Substitutions in a minibinder against a Micrococcaceae GGDEF domain-containing protein

The target was a GGDEF domain-containing protein from Micrococcaceae.

Target sequence: MITTLKAGSAYHVTGNTPQSIQEDLDSAVELARQQAMKDGRHGVLVTRHDPASFTVALSHEVPYGTTQEACQIRTVQR

Starting binder sequence: LRVRIYIERDPKGYLEIIIDVEKPSDAEIIFFRLYDAGLADVDIYRLSAERDWETGSLRYRLGAPKGLSLREAERLLERVRRALQ

Predicted complex (target, then binder):
Amino acid sequence: MITTLKAGSAYHVTGNTPQSIQEDLDSAVELARQQAMKDGRHGVLVTRHDPASFTVALSHEVPYGTTQEACQIRTVQR
Amino acid sequence: LRVRIYIERDPKGYLEIIIDVEKPSDAEIIFFRLYDAGLADVDIYRLSAERDWETGSLRYRLGAPKGLSLREAERLLERVRRALQ
């Protein structure tokens, strides 16, 4: 499932199966990449919040021409 | 899995483990092996991946927020090699 956080620049991706997650990630990354190509000043940042939950966004900290995935999983007690 | 695993120093001088992935489609397998080995916890490690839009090449970087000594980097390298066997 893709949820738009900010049109053209930020999306949230969740799912129940590896295939549906990967399909939605690929789509969200492509949308973000197309937007980044319009200005040429950002890369795409994929942030993994847990094994099945991601944010896809434009980031000025990611070099144009690349997608970076950052892991933010925290194996916190509970 | 077809990967090359080695130590590099980043531009700030910190040691990191580099994992060059031959087949980018292996990305989720590689991630979950590192995750299962305890190497993906953001409170302990900095795990990231980069994918080039033009070539499709995939590289993981594994470091620590406070940096790694050479001995720590060598131990971490062996843990990564074992996890990705």
């Amino acid at each position: 499932m893709i949820t738009t956080l900010k049109a053209g620049s930020a999306y949230h991706v969740t799912g129940n199966t590896p295939q549906s997650i990967q399909e939605d990630l690929d789509s969200a990354v492509e949308l973000a990449r197309q937007q980044a190509m319009k200005d040429g000043r950002h890369g795409v940042l994929v942030t993994r919040h847990d094994p099945a939950s991601f944010t896809v966004a434009l980031s000025h900290e990611v070099p144009y021409g690349t997608t970076q995935e950052a892991c933010q999983i925290r194996t916190v007690q509970r | 899995l077809r990967v090359r695993i080695y130590i590099e120093r980043d531009p700030k001088g910190y040691l990191e483990i580099i994992i060059d992935v031959e087949k980018p489609s292996d990305a989720e397998i590689i991630f979950f092996r590192l995750y299962d080995a305890g190497l993906a916890d953001v409170d302990i490690y900095r795990l990231s991946a980069e994918r080039d839009w033009e070539t499709g090449s995939l590289r993981y970087r594994l470091g620590a927020p406070k940096g790694l000594s050479l001995r720590e980097a060598e131990r971490l390298l062996e843990r990564v090699r074992r996890a990705l066997q």

All structures here were computed models of the binder with its target, so every binding outcome was a prediction rather than a measurement.

1. In the F32V variant, the predicted interaction with the target was greatly weakened. F32, in the binder's first helix, had rested against target P51, and with valine there the binder could not be placed reliably on the target. Valine is short and β-branched, so it may have failed to reach the proline, suited the helix poorly, or both. The starting design remained the parent sequence, the one on which the next candidate was built.

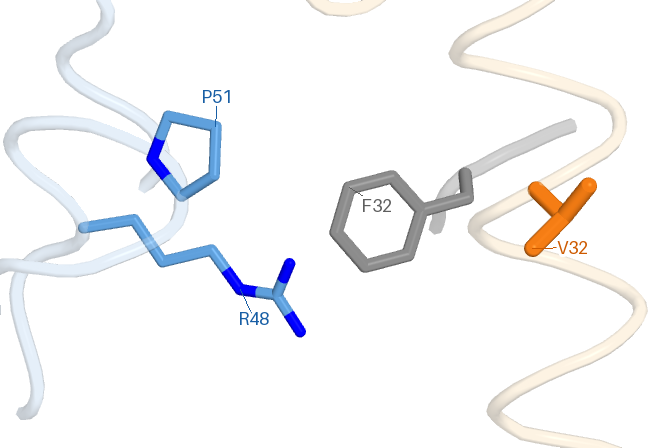
F32V with target R48 and P51, showing the old side chain in gray, the new one in orange and target residues in blue. These views use one predicted model apiece and draw its polar contacts as dashes; only those that persist from model to model count as bonds in the text.

2. When it came to E28D+D41L, modelled binding got much worse. Binder E28, in helix 1, had formed a salt bridge with target R48, whereas the shorter aspartate made no lasting contact. In a binder loop, D41 had hydrogen-bonded to target T75, and leucine only grazed target I73, R74 and T75. Nearby binder D43 picked up hydrogen bonds to T75 but lost its salt bridge with target R74. Either substitution could have been responsible, and neither was kept.

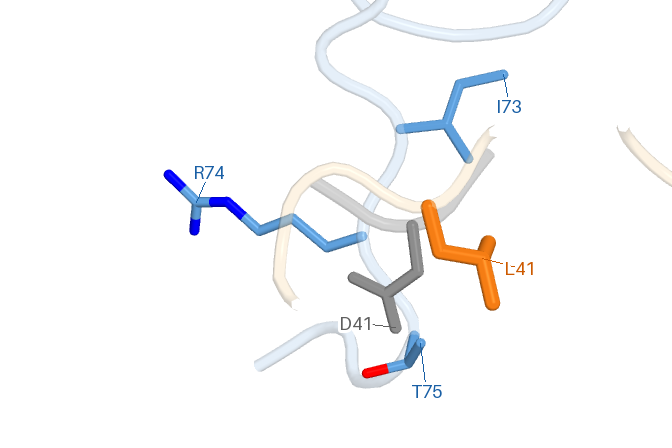
D41L with target I73, R74 and T75.

3. Y60W made the binder a better predicted partner for the target. Tyrosine at this position in strand 4 had no consistent contact, while tryptophan just reached target E69. The larger ring may have begun to fill a gap at the edge of the interface, although so light a touch explained little by itself. This candidate became the parent sequence.

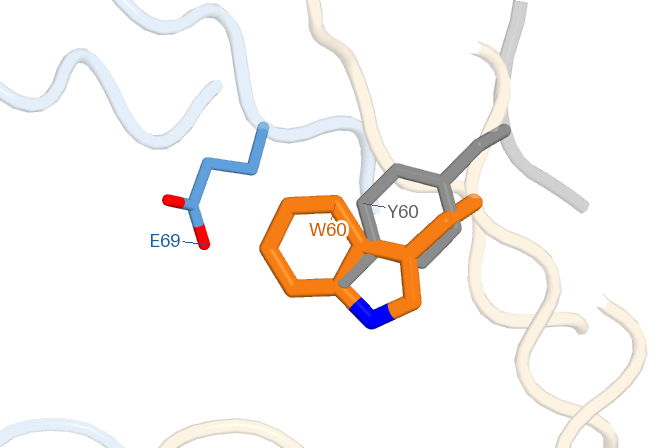
Y60W with target E69.

4. With V42P, the computed interaction was weakened. Binder V42, in a loop, had lain against target Q72, I73 and R74 and shared a backbone hydrogen bond with I73. Proline kept only the packing against I73. It has no amide hydrogen and restricts the backbone, either of which could explain the missing bond. Binder D41 and D43 also lost their packing against target T75 and R74, and new contacts from helix 1 did not make up the difference. The substitution was dropped.

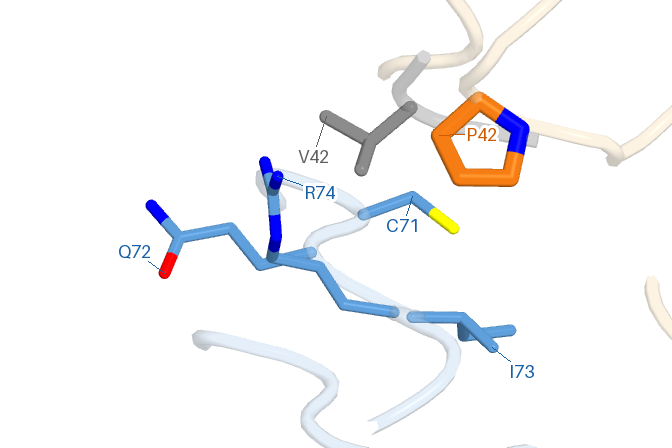
V42P with target C71, Q72, I73 and R74.

5. As for D26E+D52K, predicted binding got better. Binder loop residue 26 went from no regular contact to brushing target Q22. At position 52 in strand 3, aspartate had grazed target G65, and lysine grazed T66 as well. Elsewhere, binder E28 settled against target P18 and binder W60 against target E69, while binder D41 lost packing with target T75. The gain may have come from this adjusted fit, since neither new side chain made much contact. Both substitutions were carried forward.

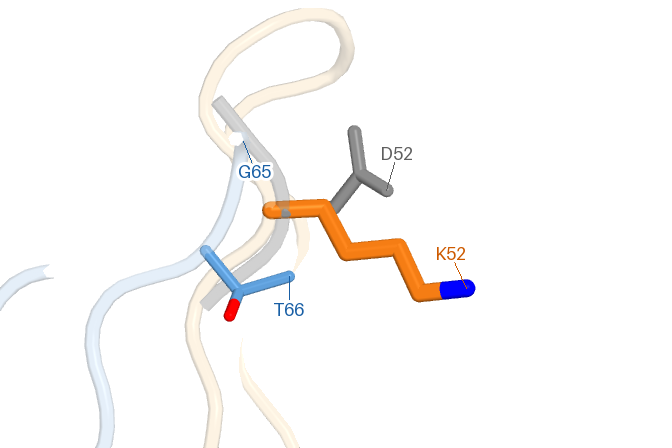
D52K with target G65 and T66.

6. E50S+W53N left the binder with far weaker predicted binding. W53, in a binder loop, had nestled among target R33, M37, G43, V44, Y64, G65 and T66, with hydrogen bonds to T67 and the backbone of T66. Asparagine retained only the backbone hydrogen bond to G65. In strand 3, binder E50 had leaned on target T66 and Q68, whereas serine scarcely reached T67 and Q68. Emptying the tryptophan's pocket seemed the likelier cause, though the two changes were not separated. The parent sequence stayed as it was.

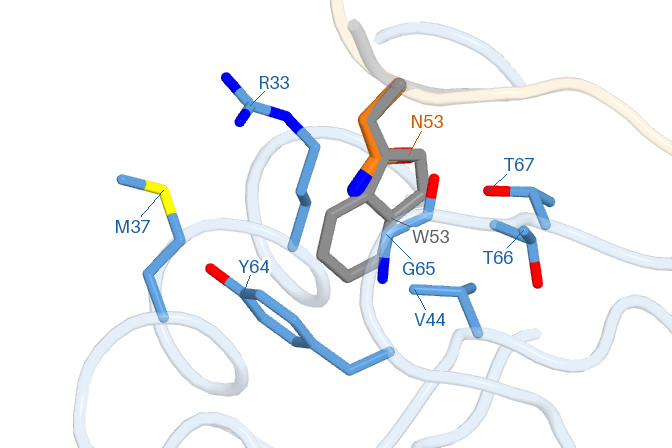
W53N with target R33, M37, V44 and Y64 through T67.

7. In the A27S+E28Q variant, the modelled interaction was strengthened. Both positions lay in the binder's first helix, and residue 27 kept its backbone hydrogen bond to target Q22. Binder E28 had paired with target R48, but at the price of sitting near the negative charge of target E69. Glutamine hydrogen-bonded to both, kept the packing against target P18, I21 and Q22, and added L25. Binder F31 also gained contact with target C71. A neutral amide plausibly suited this mixed-charge site better than an acid, although S27 may have contributed. Both substitutions entered the parent sequence.

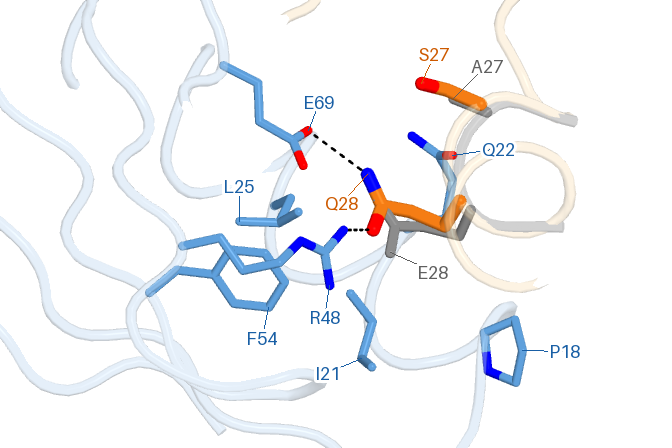
A27S+E28Q with target P18, I21, Q22, L25, R48, F54 and E69.

8. For V42K+K66D, predicted binding stayed about where it was. Lysine at binder position 42 preserved valine's packing and the backbone bond to target I73. It added a hydrogen bond to target Q72 but brought a positive charge close to target R74, and those effects may have cancelled. Binder loop position 66 had no persistent target contact in either form. The pair was not adopted.

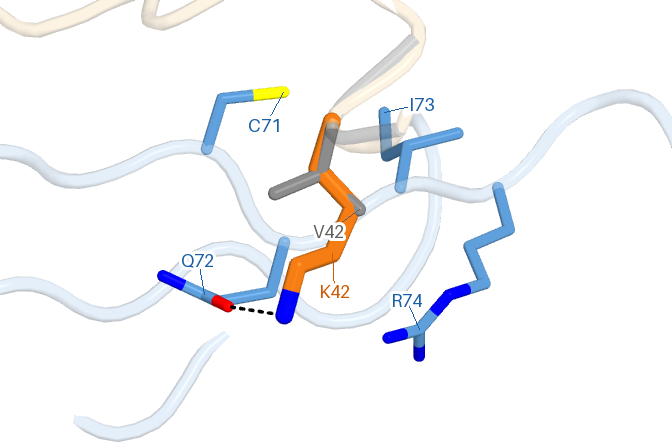
V42K with target C71, Q72, I73 and R74.

9. F32W+W60Y made the binder's predicted hold on the target much worse. Binder F32 had by now been contacting target P18, I21 and P51, but tryptophan engaged only P51, suggesting that the bulkier ring fitted poorly. Returning binder position 60 to tyrosine removed its packing against target E69, and binder Q28 lost its hydrogen bond to that same residue. The reversal undid the substitution that had helped in candidate 3, so F32W could not take all the blame. Both were discarded.

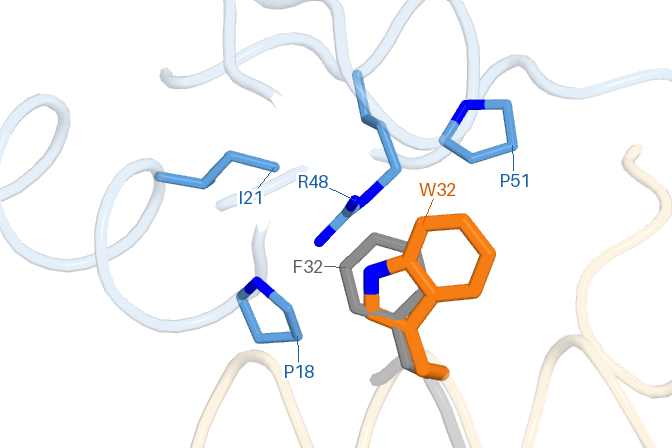
F32W with target P18, I21, R48 and P51.

10. In the E50Q variant, the computed interaction was essentially preserved. Glutamine in the binder's third strand still lay against target T66 but no longer against Q68. Apparently neither the negative charge nor that Q68 contact mattered much here. The parent sequence kept E50.

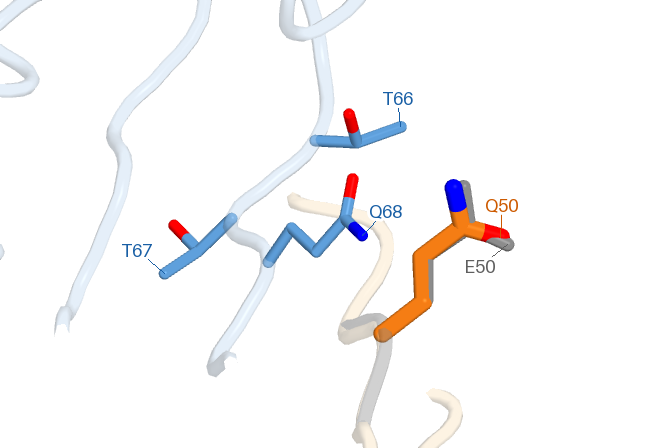
E50Q with target T66, T67 and Q68.

11. When it came to F32R+A49S, expected binding hardly moved. Arginine at binder position 32 packed against target P18 but gave up I21 and P51. Serine at position 49, in strand 3, maintained the backbone hydrogen bond to target E69. Arginine's long, flexible, helix-friendly side chain may have stood in for phenylalanine in a way that valine and tryptophan could not, though compensation by S49 was also possible. Neither substitution was carried forward.

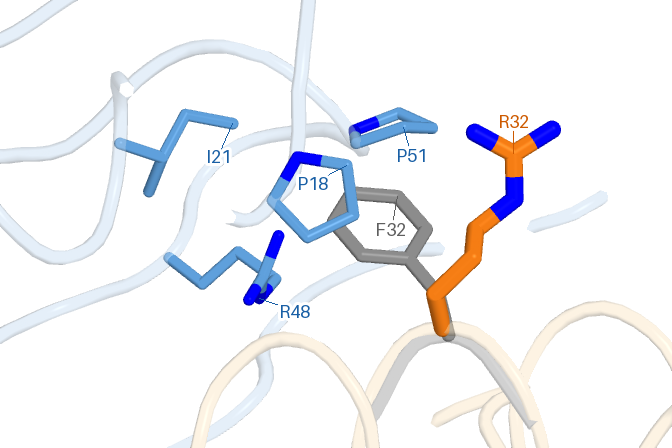
F32R with target P18, I21, R48 and P51.

12. S48G sharply reduced the binder's predicted affinity. Binder S48 had only skimmed target E69, yet the glycine variant yielded no trustworthy bound arrangement. That small contact did not explain the loss. However, the residue sat in strand 3 between binder L47 and A49, whose backbones paired with target C71 and E69. Glycine is flexible and a poor strand former, so it may have loosened this pairing. S48 was retained.

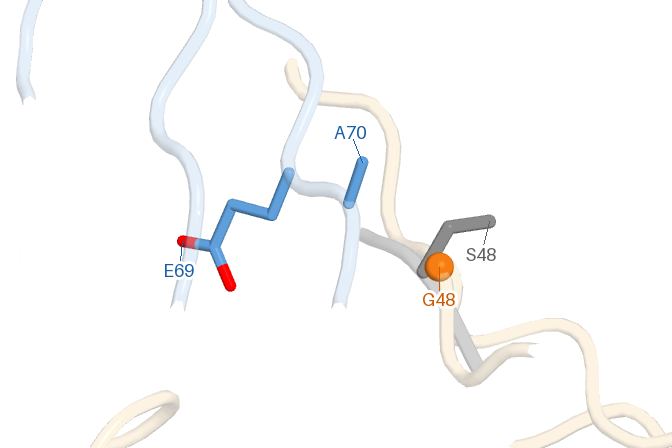
S48G with target E69 and A70.

13. With K52D+L62I, the modelled interaction was about the same. Aspartate at binder position 52 kept a faint contact with target G65 and lost the one with T66, while position 62, in strand 4, made no stable target contact before or after. This suggested that the lysine had not been the main source of the gain in candidate 5, unless I62 masked its removal. The parent sequence was unchanged.

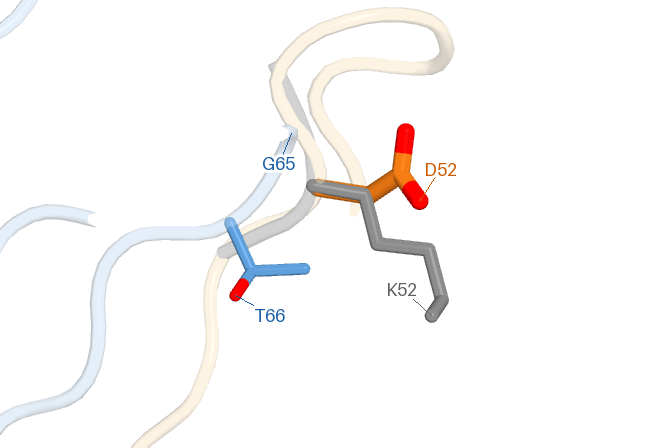
K52D with target G65 and T66.

14. As for A49L+W53F, predicted binding got worse. Phenylalanine at binder position 53 occupied much of the tryptophan's pocket and touched target A36 and M37, but the hydrogen bonds to target T66 and T67 disappeared, as expected for a ring without the indole NH. Binder L49 kept its backbone bond to target E69 and also packed against it, while binder W60 lost that contact, perhaps displaced by the leucine. Binder Q28 and E50 lost some packing too. Either substitution could have been costly, and both were left behind.

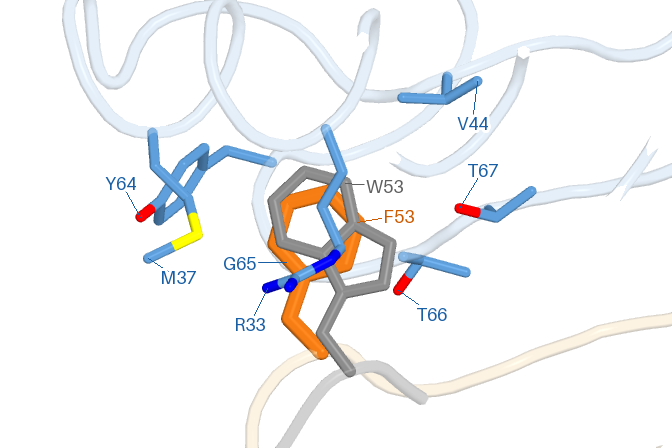
W53F with target R33, M37, V44 and Y64 through T67.

15. E50R+W60F made the binder a poorer predicted partner. Arginine at binder position 50 lay against target P63 and T66 and hydrogen-bonded to Q68, so it showed no obvious defect. Phenylalanine at position 60, like tyrosine before it, did not stay in contact with target E69. Loss of the tryptophan's reach was therefore the more plausible explanation, though R50 was never tested alone. The parent sequence kept E50 and W60.

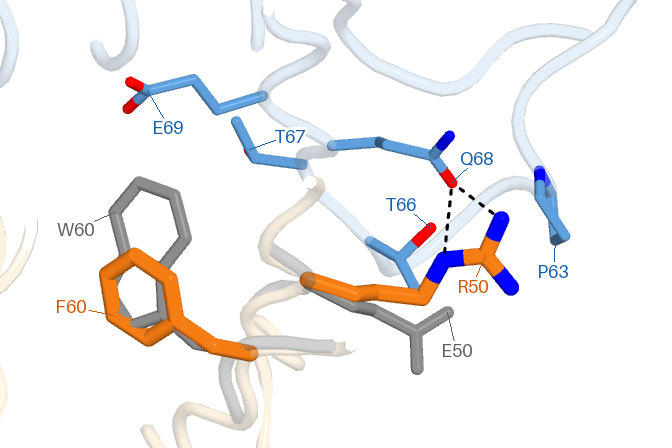
E50R+W60F with target P63 and T66 through E69.

16. In the F31L+E50D variant, the computed interaction was severely weakened. No convincing complex emerged, so there were no new contacts to inspect. Binder F31, in helix 1, had covered target R48, C71 and I73, and binder E50 had rested against target T66 and Q68. Both replacements were smaller. Leucine may have been unable to cover the same surface as the flat ring, but aspartate, a poor strand former, could also have unsettled strand 3. Neither was kept.

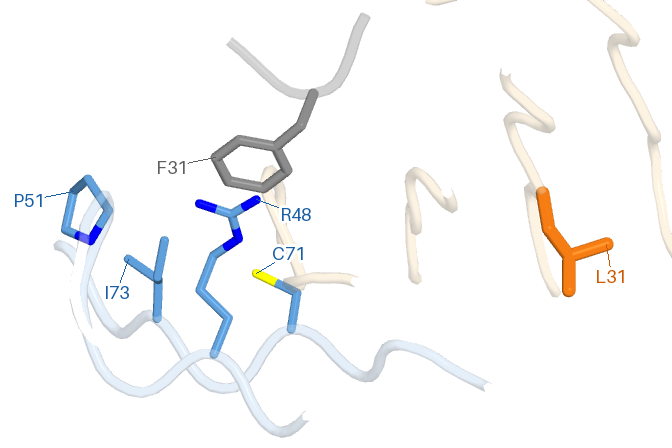
F31L, with the variant laid onto the earlier design's pose, beside target R48, P51, C71 and I73.

17. For Q28E+F31W, predicted binding got much worse. Glutamate at binder position 28 restored the salt bridge with target R48, along with the unfavorable approach to target E69. Binder W31 kept phenylalanine's partners and added target P51, but binder Y35 lost contact with target I73, and binder L47 lost its backbone bond to target C71. The larger ring may have wedged the surfaces apart while the returning charge added repulsion. This candidate was not adopted.

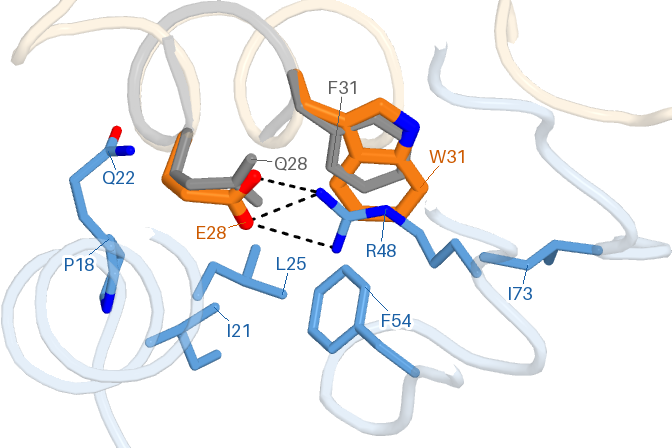
Q28E+F31W with target P18, I21, Q22, L25, R48, F54 and I73.

The best design overall was candidate 7, which carried D26E+A27S+E28Q+D52K+Y60W relative to the start. It was predicted to bind far better than the starting design, and its interface was modelled with confidence.

Final binder sequence: LRVRIYIERDPKGYLEIIIDVEKPSESQIIFFRLYDAGLADVDIYRLSAERKWETGSLRWRLGAPKGLSLREAERLLERVRRALQ

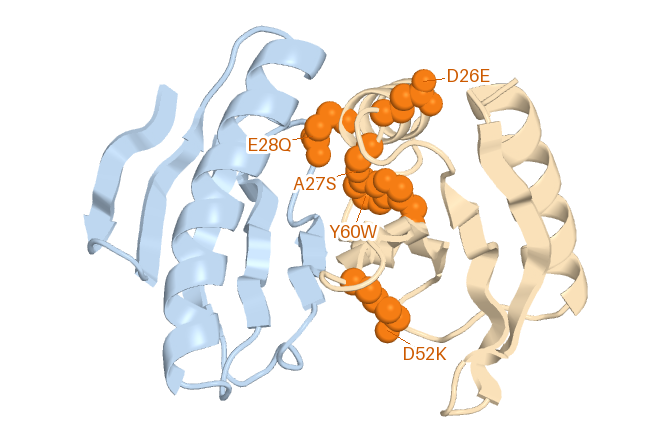
The whole final complex, with the target in pale blue, the binder in pale orange and the side chains that differ from the start as orange spheres.

Taken together, the predictions favored a binder that paired its backbone with the target's G65 to I73 stretch, through binder V42, L47, A49, R51 and W53. Proline at 42 and glycine at 48 each hurt on their own, probably by disturbing that pairing. At one end, binder D41 and D43 supplied polar partners for target T75 and R74. At the other, the models favored tryptophan at binder position 53, where it both filled a pocket and hydrogen-bonded within it.

On the binder's first helix, the favored arrangement was a neutral glutamine at 28 bridging target R48 and E69, with F31, F32 and Y35 covering the patch around target P18, I21, P51, C71 and I73. At binder position 60, tryptophan reached target E69 where smaller aromatics did not. There appeared to be room for variation in the binder, since candidates containing R32, K42, S49, Q50 or D52 held about level. The predictions argued against valine at binder position 32 and, less firmly because the substitutions came in pairs, against an acid at 28, leucine or tryptophan at 31, tryptophan at 32, leucine at 41 and smaller side chains at 53.